# A nanobody against a Corynebacterium DUF3806 domain-containing protein

Target sequence: MLSMDIQQLDAETTAWKDSLLRAAQEAGFHFEPPKLFEDFETMVEQYKQAAASDPDIDVTDIQQMWGIVVGEYLREKMGMEWVVITDDYGTDLAILATAPNGDHVYSCPIIVVGKRFSPDYEPGQLEFFCNQFMVTSLAQLQ

Starting nanobody, numbered sequentially along the chain: DVQLVESGGGLVQPGGSLRLSCAASESISNSDAMAWYRQGPGEQRELVAVIYGPFYTKYADSVKGRFTISRDNAKNMVYLLMSNLRPEDTAVYYCNRGRSGPWGQGTQVTVSS

Here is the predicted structure of the unmutated complex.
Amino acid sequence: MLSMDIQQLDAETTAWKDSLLRAAQEAGFHFEPPKLFEDFETMVEQYKQAAASDPDIDVTDIQQMWGIVVGEYLREKMGMEWVVITDDYGTDLAILATAPNGDHVYSCPIIVVGKRFSPDYEPGQLEFFCNQFMVTSLAQLQ
Amino acid sequence: DVQLVESGGGLVQPGGSLRLSCAASESISNSDAMAWYRQGPGEQRELVAVIYGPFYTKYADSVKGRFTISRDNAKNMVYLLMSNLRPEDTAVYYCNRGRSGPWGQGTQVTVSS
Repeated sequence: MLSMDIQQLDAETTAWKDSLLRAAQEAGFHFEPPKLFEDFETMVEQYKQAAASDPDIDVTDIQQMWGIVVGEYLREKMGMEWVVITDDYGTDLAILATAPNGDHVYSCPIIVVGKRFSPDYEPGQLEFFCNQFMVTSLAQLQ
Repeated sequence: DVQLVESGGGLVQPGGSLRLSCAASESISNSDAMAWYRQGPGEQRELVAVIYGPFYTKYADSVKGRFTISRDNAKNMVYLLMSNLRPEDTAVYYCNRGRSGPWGQGTQVTVSS
């Protein structure tokens, strides 16, 4: 079993996350379906076209912004909290809730979004992930 | 103090084209969400287009397929290429970083038969 450390966001990480949320809101990002996922599908198509010309294109800003947007959607929908998780593979921003039996239910939305920057992305993959995460999480949190 | 100055507006016939420019007084980068807004007579200001990162763009439904936002970070410029203009595109167009002020004077676009 891998060890895992869960920490509350410090002030600097909170400010960073909140600045991305504010920027997304000001830029007109939609935080709820169906527009959330429609806009994501559009963004992935734009990525595929850009990456065809520049396979090393830097997606960091896009990945972080979309990760925060998707994460905030899931956090609000599921009543979760933002945390930082460190395990043997790295340190990541996550949304998390704790079940009555003490088990943790969580997702790292920046990583989730990052996995979708692929020429093999098929439409609907993110929405399917989010829906399955919510179904599985509700089952565990009861 | 970032200043954003809009230009390139004018009077154009329906079906015509214009290219709006937005000059920033300070450096802009891919981490800045830059946007065009417009305000028609008696209307609220609305988001027209946004650009973020090296490739992400989004448009209001009313302008999709007709308008193109772009930027040149080396020149501190944001552009809005407007094609197939319609009378309902008549408005003062504003460039901004986000939707919070301060707003500049904007540039008037008038599409008239």

All structures here are computed rather than measured, so read every effect on binding as a prediction.

## The CDR3 and CDR2 loops

Q: How, does mutating the nanobody's Gly101 to Asp change binding?

A: It is predicted to leave binding about as is. Neither residue at this CDR3 position makes lasting contact with the target. Nearby, Ser100 gains a backbone hydrogen bond to target Glu26, while Arg99 stops resting against it. The starting design remains the parent sequence, the best so far and the basis of the next trial.

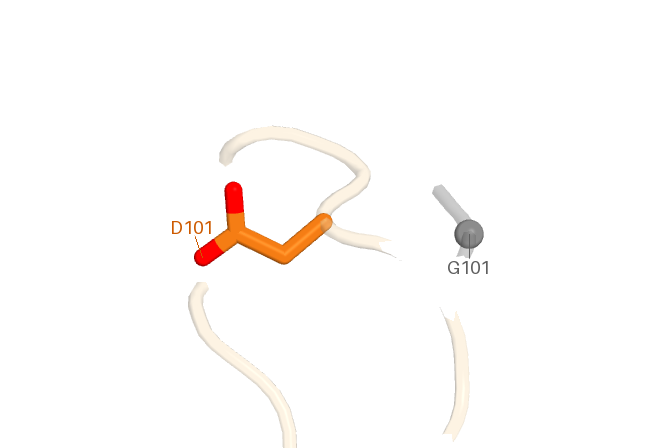
Gly101 to Asp, with the old binder overlaid on the new pose (old residue gray, new orange) and no target residue near enough to appear in blue. Throughout, dashed lines are the polar contacts of just the one model drawn; some don't hold up in repeat predictions, and the text doesn't count them.

Q: Would Phe55 to Thr disrupt binding?

A: Yes, predicted binding is severely disrupted, and the mutation is dropped. In CDR2, Phe55 nestles among target Met43, Gln46, Tyr47, Ala50, Ile57, Val59 and Ile62. The variant cannot be placed reliably, probably because small, polar threonine cannot fill this largely hydrophobic pocket.

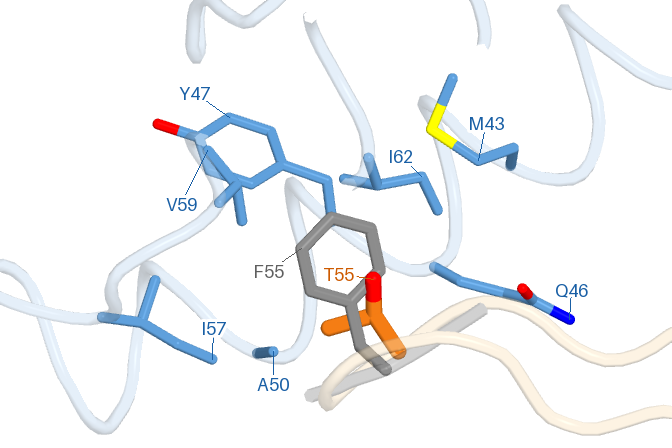
Phe55 to Thr among target Met43, Gln46, Tyr47, Ala50, Ile57, Val59 and Ile62.

Q: Can you tell me whether Tyr56 to Leu improves or worsens binding?

A: Neither; it looks neutral in the model, so tyrosine stays. Leucine keeps this CDR2 position against target Phe29 and Met43, trading Trp66 for Ile62. Nanobody Tyr37, Tyr52 and Lys58 lose hydrogen bonds to the target's backbone, but Lys58 now leans on target Gly28 and Phe29, which may compensate.

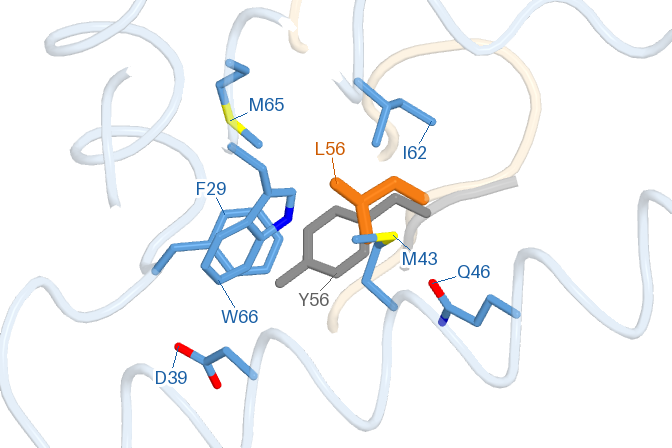
Tyr56 to Leu near target Phe29, Met43, Ile62 and Trp66.

Q: What does Pro54 to Ala do to binding?

A: It boosts predicted binding and joins the parent sequence. CDR2's Pro54 touches target Ile57 and Ile62, whereas alanine reaches only Ile57. However, nanobody Ser31 gains a hydrogen bond to target Asp61, so removing the rigid proline may let the loops settle more favorably.

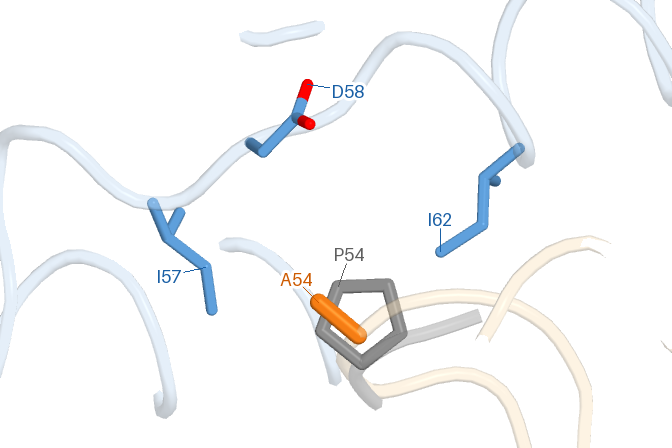
Pro54 to Ala beside target Ile57, Asp58 and Ile62.

## Around the target's acidic residues and Phe29

Q: Would Ser100 to Asp weaken binding?

A: No, modelled binding looks essentially undisturbed, and the parent sequence stands. This CDR3 serine hydrogen-bonds to target Glu26, and aspartate instead puts a like charge nearby. The contacts do not explain why this is tolerated.

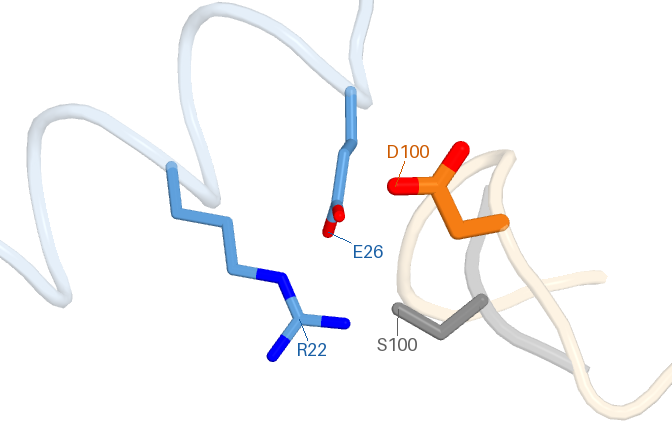
Ser100 to Asp near target Arg22 and Glu26.

Q: Does Tyr56 to Lys improve or worsen binding?

A: It worsens predicted binding greatly and is discarded. In the current parent sequence, Tyr56 lies against target Phe29, Met43, Ile62 and Trp66; with lysine, no trustworthy pose emerges. A patch that accepts leucine probably resists burying a charge.

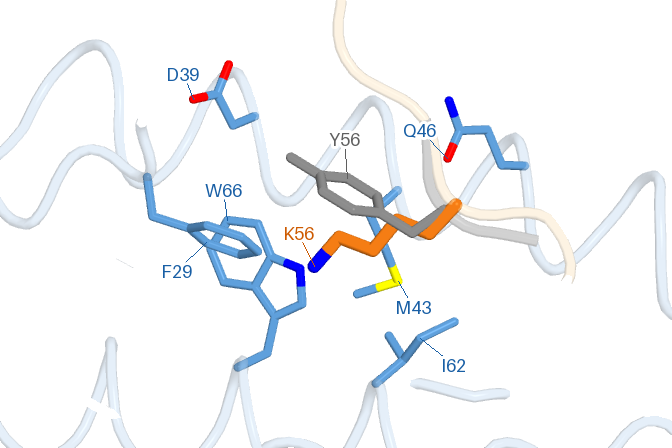
Tyr56 to Lys, overlaid on the earlier pose, near target Phe29, Met43, Ile62 and Trp66.

Q: How does the nanobody's Asn30 to Asp affect binding?

A: Predicted binding hardly changes, so asparagine stays. Either side chain at this CDR1 position only grazes target Asp61, apparently too loosely for the charge to matter.

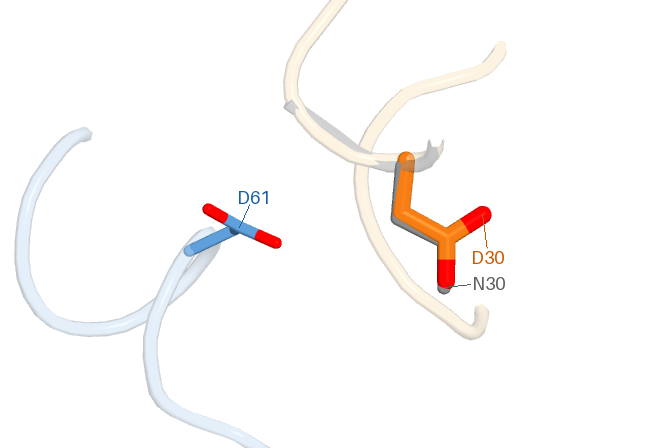
Asn30 to Asp near target Asp61.

Q: Would Ser31 to Asp disrupt binding?

A: Yes, binding is predicted to weaken, and serine is retained. One step further along CDR1, Ser31 hydrogen-bonds to target Asp61, which aspartate merely brushes. A hydroxyl can donate to that carboxylate, whereas another carboxylate cannot and probably repels it.

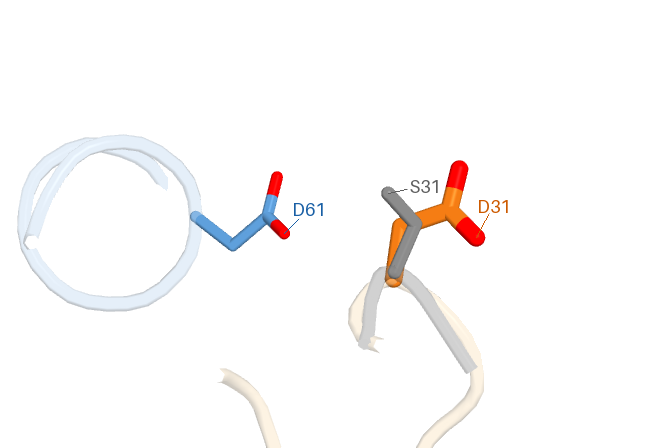
Ser31 to Asp beside target Asp61.

Q: Can you tell me whether the nanobody's Lys58 to Glu helps or hurts binding?

A: It hurts predicted binding and is not kept. CDR2's Lys58 forms a salt bridge with target Asp39 and hydrogen bonds with target His30 and the Gly28 backbone. Glutamate loses these and sets a negative charge beside Asp39, likely turning attraction into repulsion.

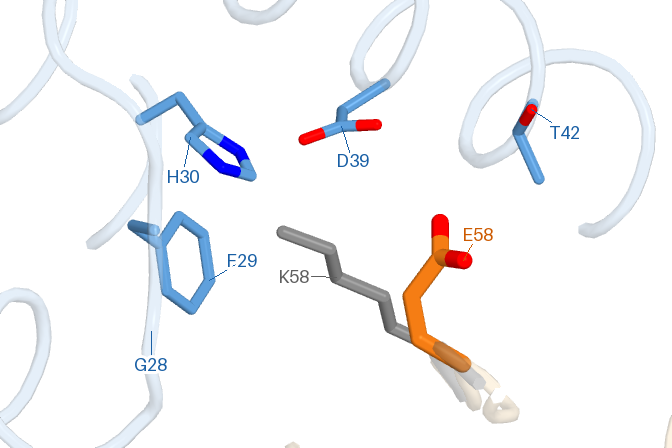
Lys58 to Glu near target Gly28, His30 and Asp39.

Q: Briefly, how does Ser100 to Asn change binding?

A: It leaves computed binding much as it was, and serine stays. Asparagine gives up the hydrogen bond to target Glu26 and scarcely meets that residue. Together with the aspartate trial, this suggests the bond is dispensable.

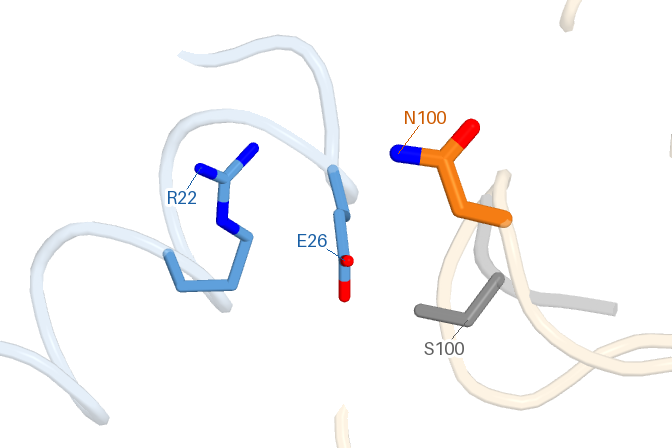
Ser100 to Asn near target Arg22 and Glu26.

## CDR1, CDR2 and the helix bearing target Ala23

Q: Would Ser31 to Glu together with Tyr56 to Leu disrupt binding?

A: Yes, predicted binding falls sharply, and both are dropped. Glu31 replaces the hydrogen bond to target Asp61 with a like charge. Leu56 keeps target Phe29, Met43 and Ile62 but loses Trp66, and nanobody Tyr52 and Lys58 lose hydrogen bonds to the target's backbone. Leucine was neutral in an earlier parent sequence and Asp31 was harmful, so glutamate is the likelier cause, though it is not tested alone.

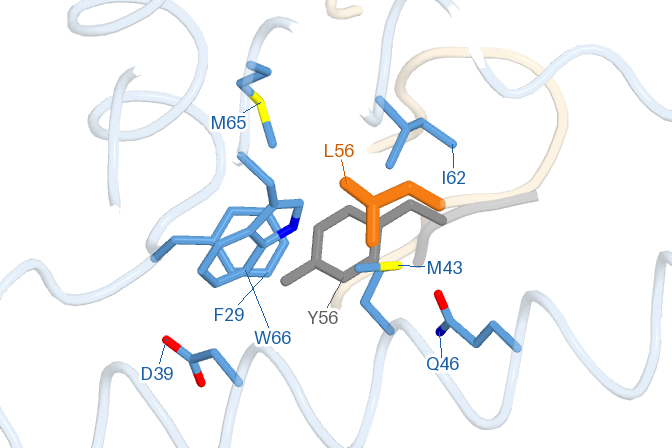
Tyr56 to Leu, from the paired mutations, near target Phe29, Met43, Ile62 and Trp66.

Q: Does combining Tyr52 to Arg with Ser100 to Ile improve or worsen binding?

A: It worsens predicted binding drastically, so neither is kept. CDR2's Tyr52 rests on target Asp61, Ile62 and Met65 and hydrogen-bonds to the Asp61 backbone, while Ser100 bonds to target Glu26. The variant has no dependable pose. Losing the aromatic ring is a plausible cause, since position 100 tolerates other changes, but isoleucine could also contribute.

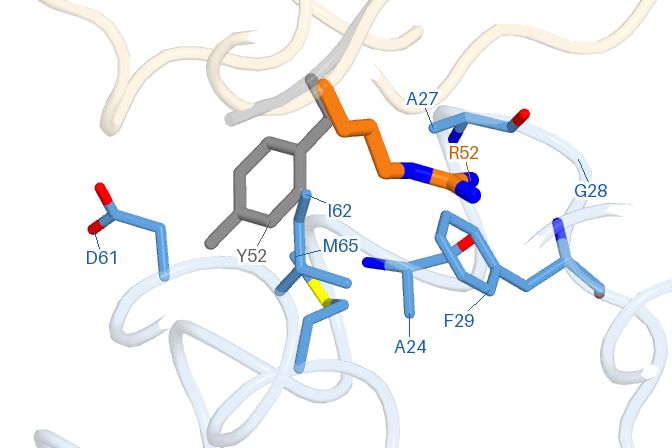
Tyr52 to Arg, overlaid on the earlier pose, near target Ala27, Asp61, Ile62 and Met65.

Q: How does Tyr56 to Ile with Ser100 to Gly change binding?

A: The pair badly erodes predicted binding and is set aside. No convincing pose remains to show what replaces Tyr56's hydrophobic contacts or Ser100's bond to target Glu26. Isoleucine branches closer to the backbone than leucine and may fit the target's Phe29 patch poorly, or glycine may loosen CDR3; this trial cannot separate the two.

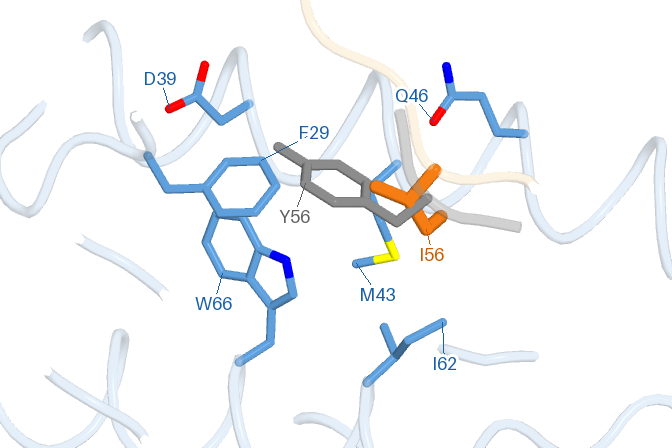
Tyr56 to Ile near target Phe29, Met43, Ile62 and Trp66.

Q: Would Ala33 to Val with Arg99 to Gly disrupt binding?

A: No, the pair enhances predicted binding, and both enter the parent sequence. In CDR1, Ala33 only skims target Ala27, whereas valine sits against target Ala23. In CDR3, glycine gives up most of arginine's contact with target Glu26. Better hydrophobic packing or a more pliable loop could explain the gain, but neither mutation is tested alone.

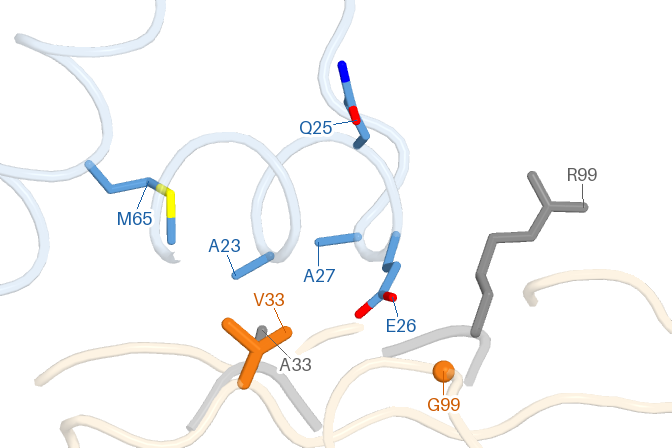
Ala33 to Val and Arg99 to Gly beside target Ala23, Glu26 and Ala27.

Q: Can you tell me whether Gly98 to Ala improves or worsens binding?

A: It improves predicted binding and is carried forward. CDR3's Gly98 hardly reaches target Glu26, while alanine presses on both Ala23 and Glu26. The nanobody's Gly99 backbone gains a hydrogen bond to target Arg22, although Tyr56 loses touch with target Trp66. The methyl group probably fills a small gap against the helix.

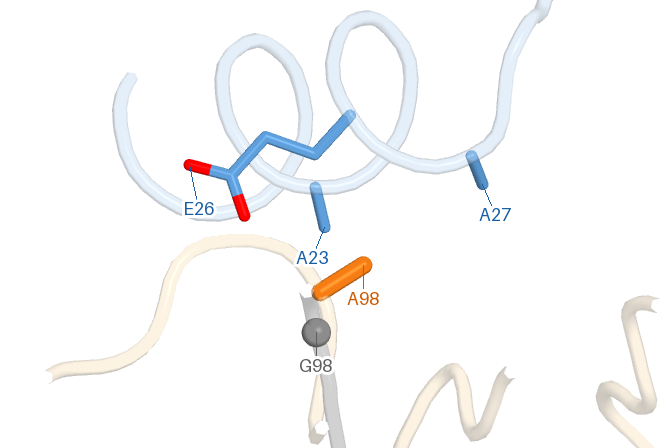
Gly98 to Ala against target Ala23, Glu26 and Ala27.

Q: What do Phe55 to Tyr and Gly99 to Ile together do to binding?

A: They erode predicted binding severely and are not adopted. Tyr55 touches the same pocket residues as phenylalanine. Ile99 rests on target Arg22 and Ala23 but loses glycine's backbone hydrogen bonds to Arg22 and Glu26, and nanobody Ala98 slips off Glu26. A buried hydroxyl, a displaced CDR3 or both could be responsible.

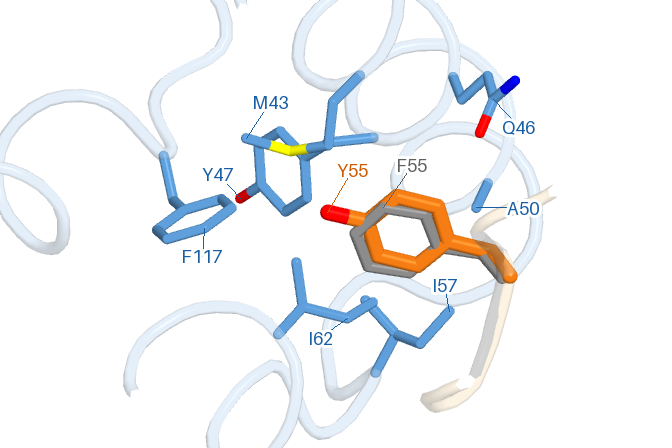
Phe55 to Tyr among target Met43, Gln46, Tyr47, Ala50, Ile57, Ile62 and Phe117.

## The whole interface

The best design carries Ala33 to Val, Pro54 to Ala, Gly98 to Ala and Arg99 to Gly. It is predicted to bind far better than the starting nanobody, with a confidently modelled interface.

Final sequence: DVQLVESGGGLVQPGGSLRLSCAASESISNSDVMAWYRQGPGEQRELVAVIYGAFYTKYADSVKGRFTISRDNAKNMVYLLMSNLRPEDTAVYYCNRAGSGPWGQGTQVTVSS

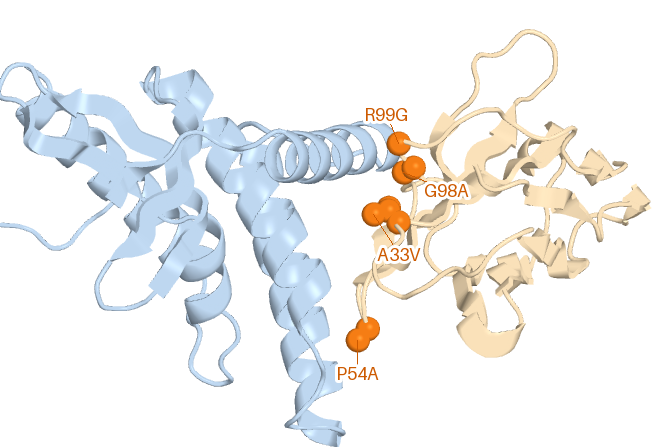
The final complex, with the target pale blue, the nanobody pale orange and mutated side chains as orange spheres.

The predictions favor a hydrophobic core built from CDR2: Phe55 in the pocket around target Met43, Tyr47 and Ile62, Tyr52 against target Ile62 and Met65, and tyrosine at 56 against target Phe29, where leucine can be tolerated. Around this core, they favor positively charged Lys58 facing target Asp39 and the Ser31 hydroxyl facing target Asp61. Small residues suit the remaining sites: alanine at nanobody position 54, and Val33, Ala98 and Gly99 along the target helix bearing Arg22, Ala23 and Glu26. Nanobody positions 30, 100 and 101 accept the polar changes tried singly, without benefit.

The models argue against acids at nanobody positions 31 and 58, a small polar residue at 55 and lysine at 56. Arg52, Tyr55, Ile56, Ile99, Ile100 and Gly100 also warrant caution, though each appears only within an unfavorable pair.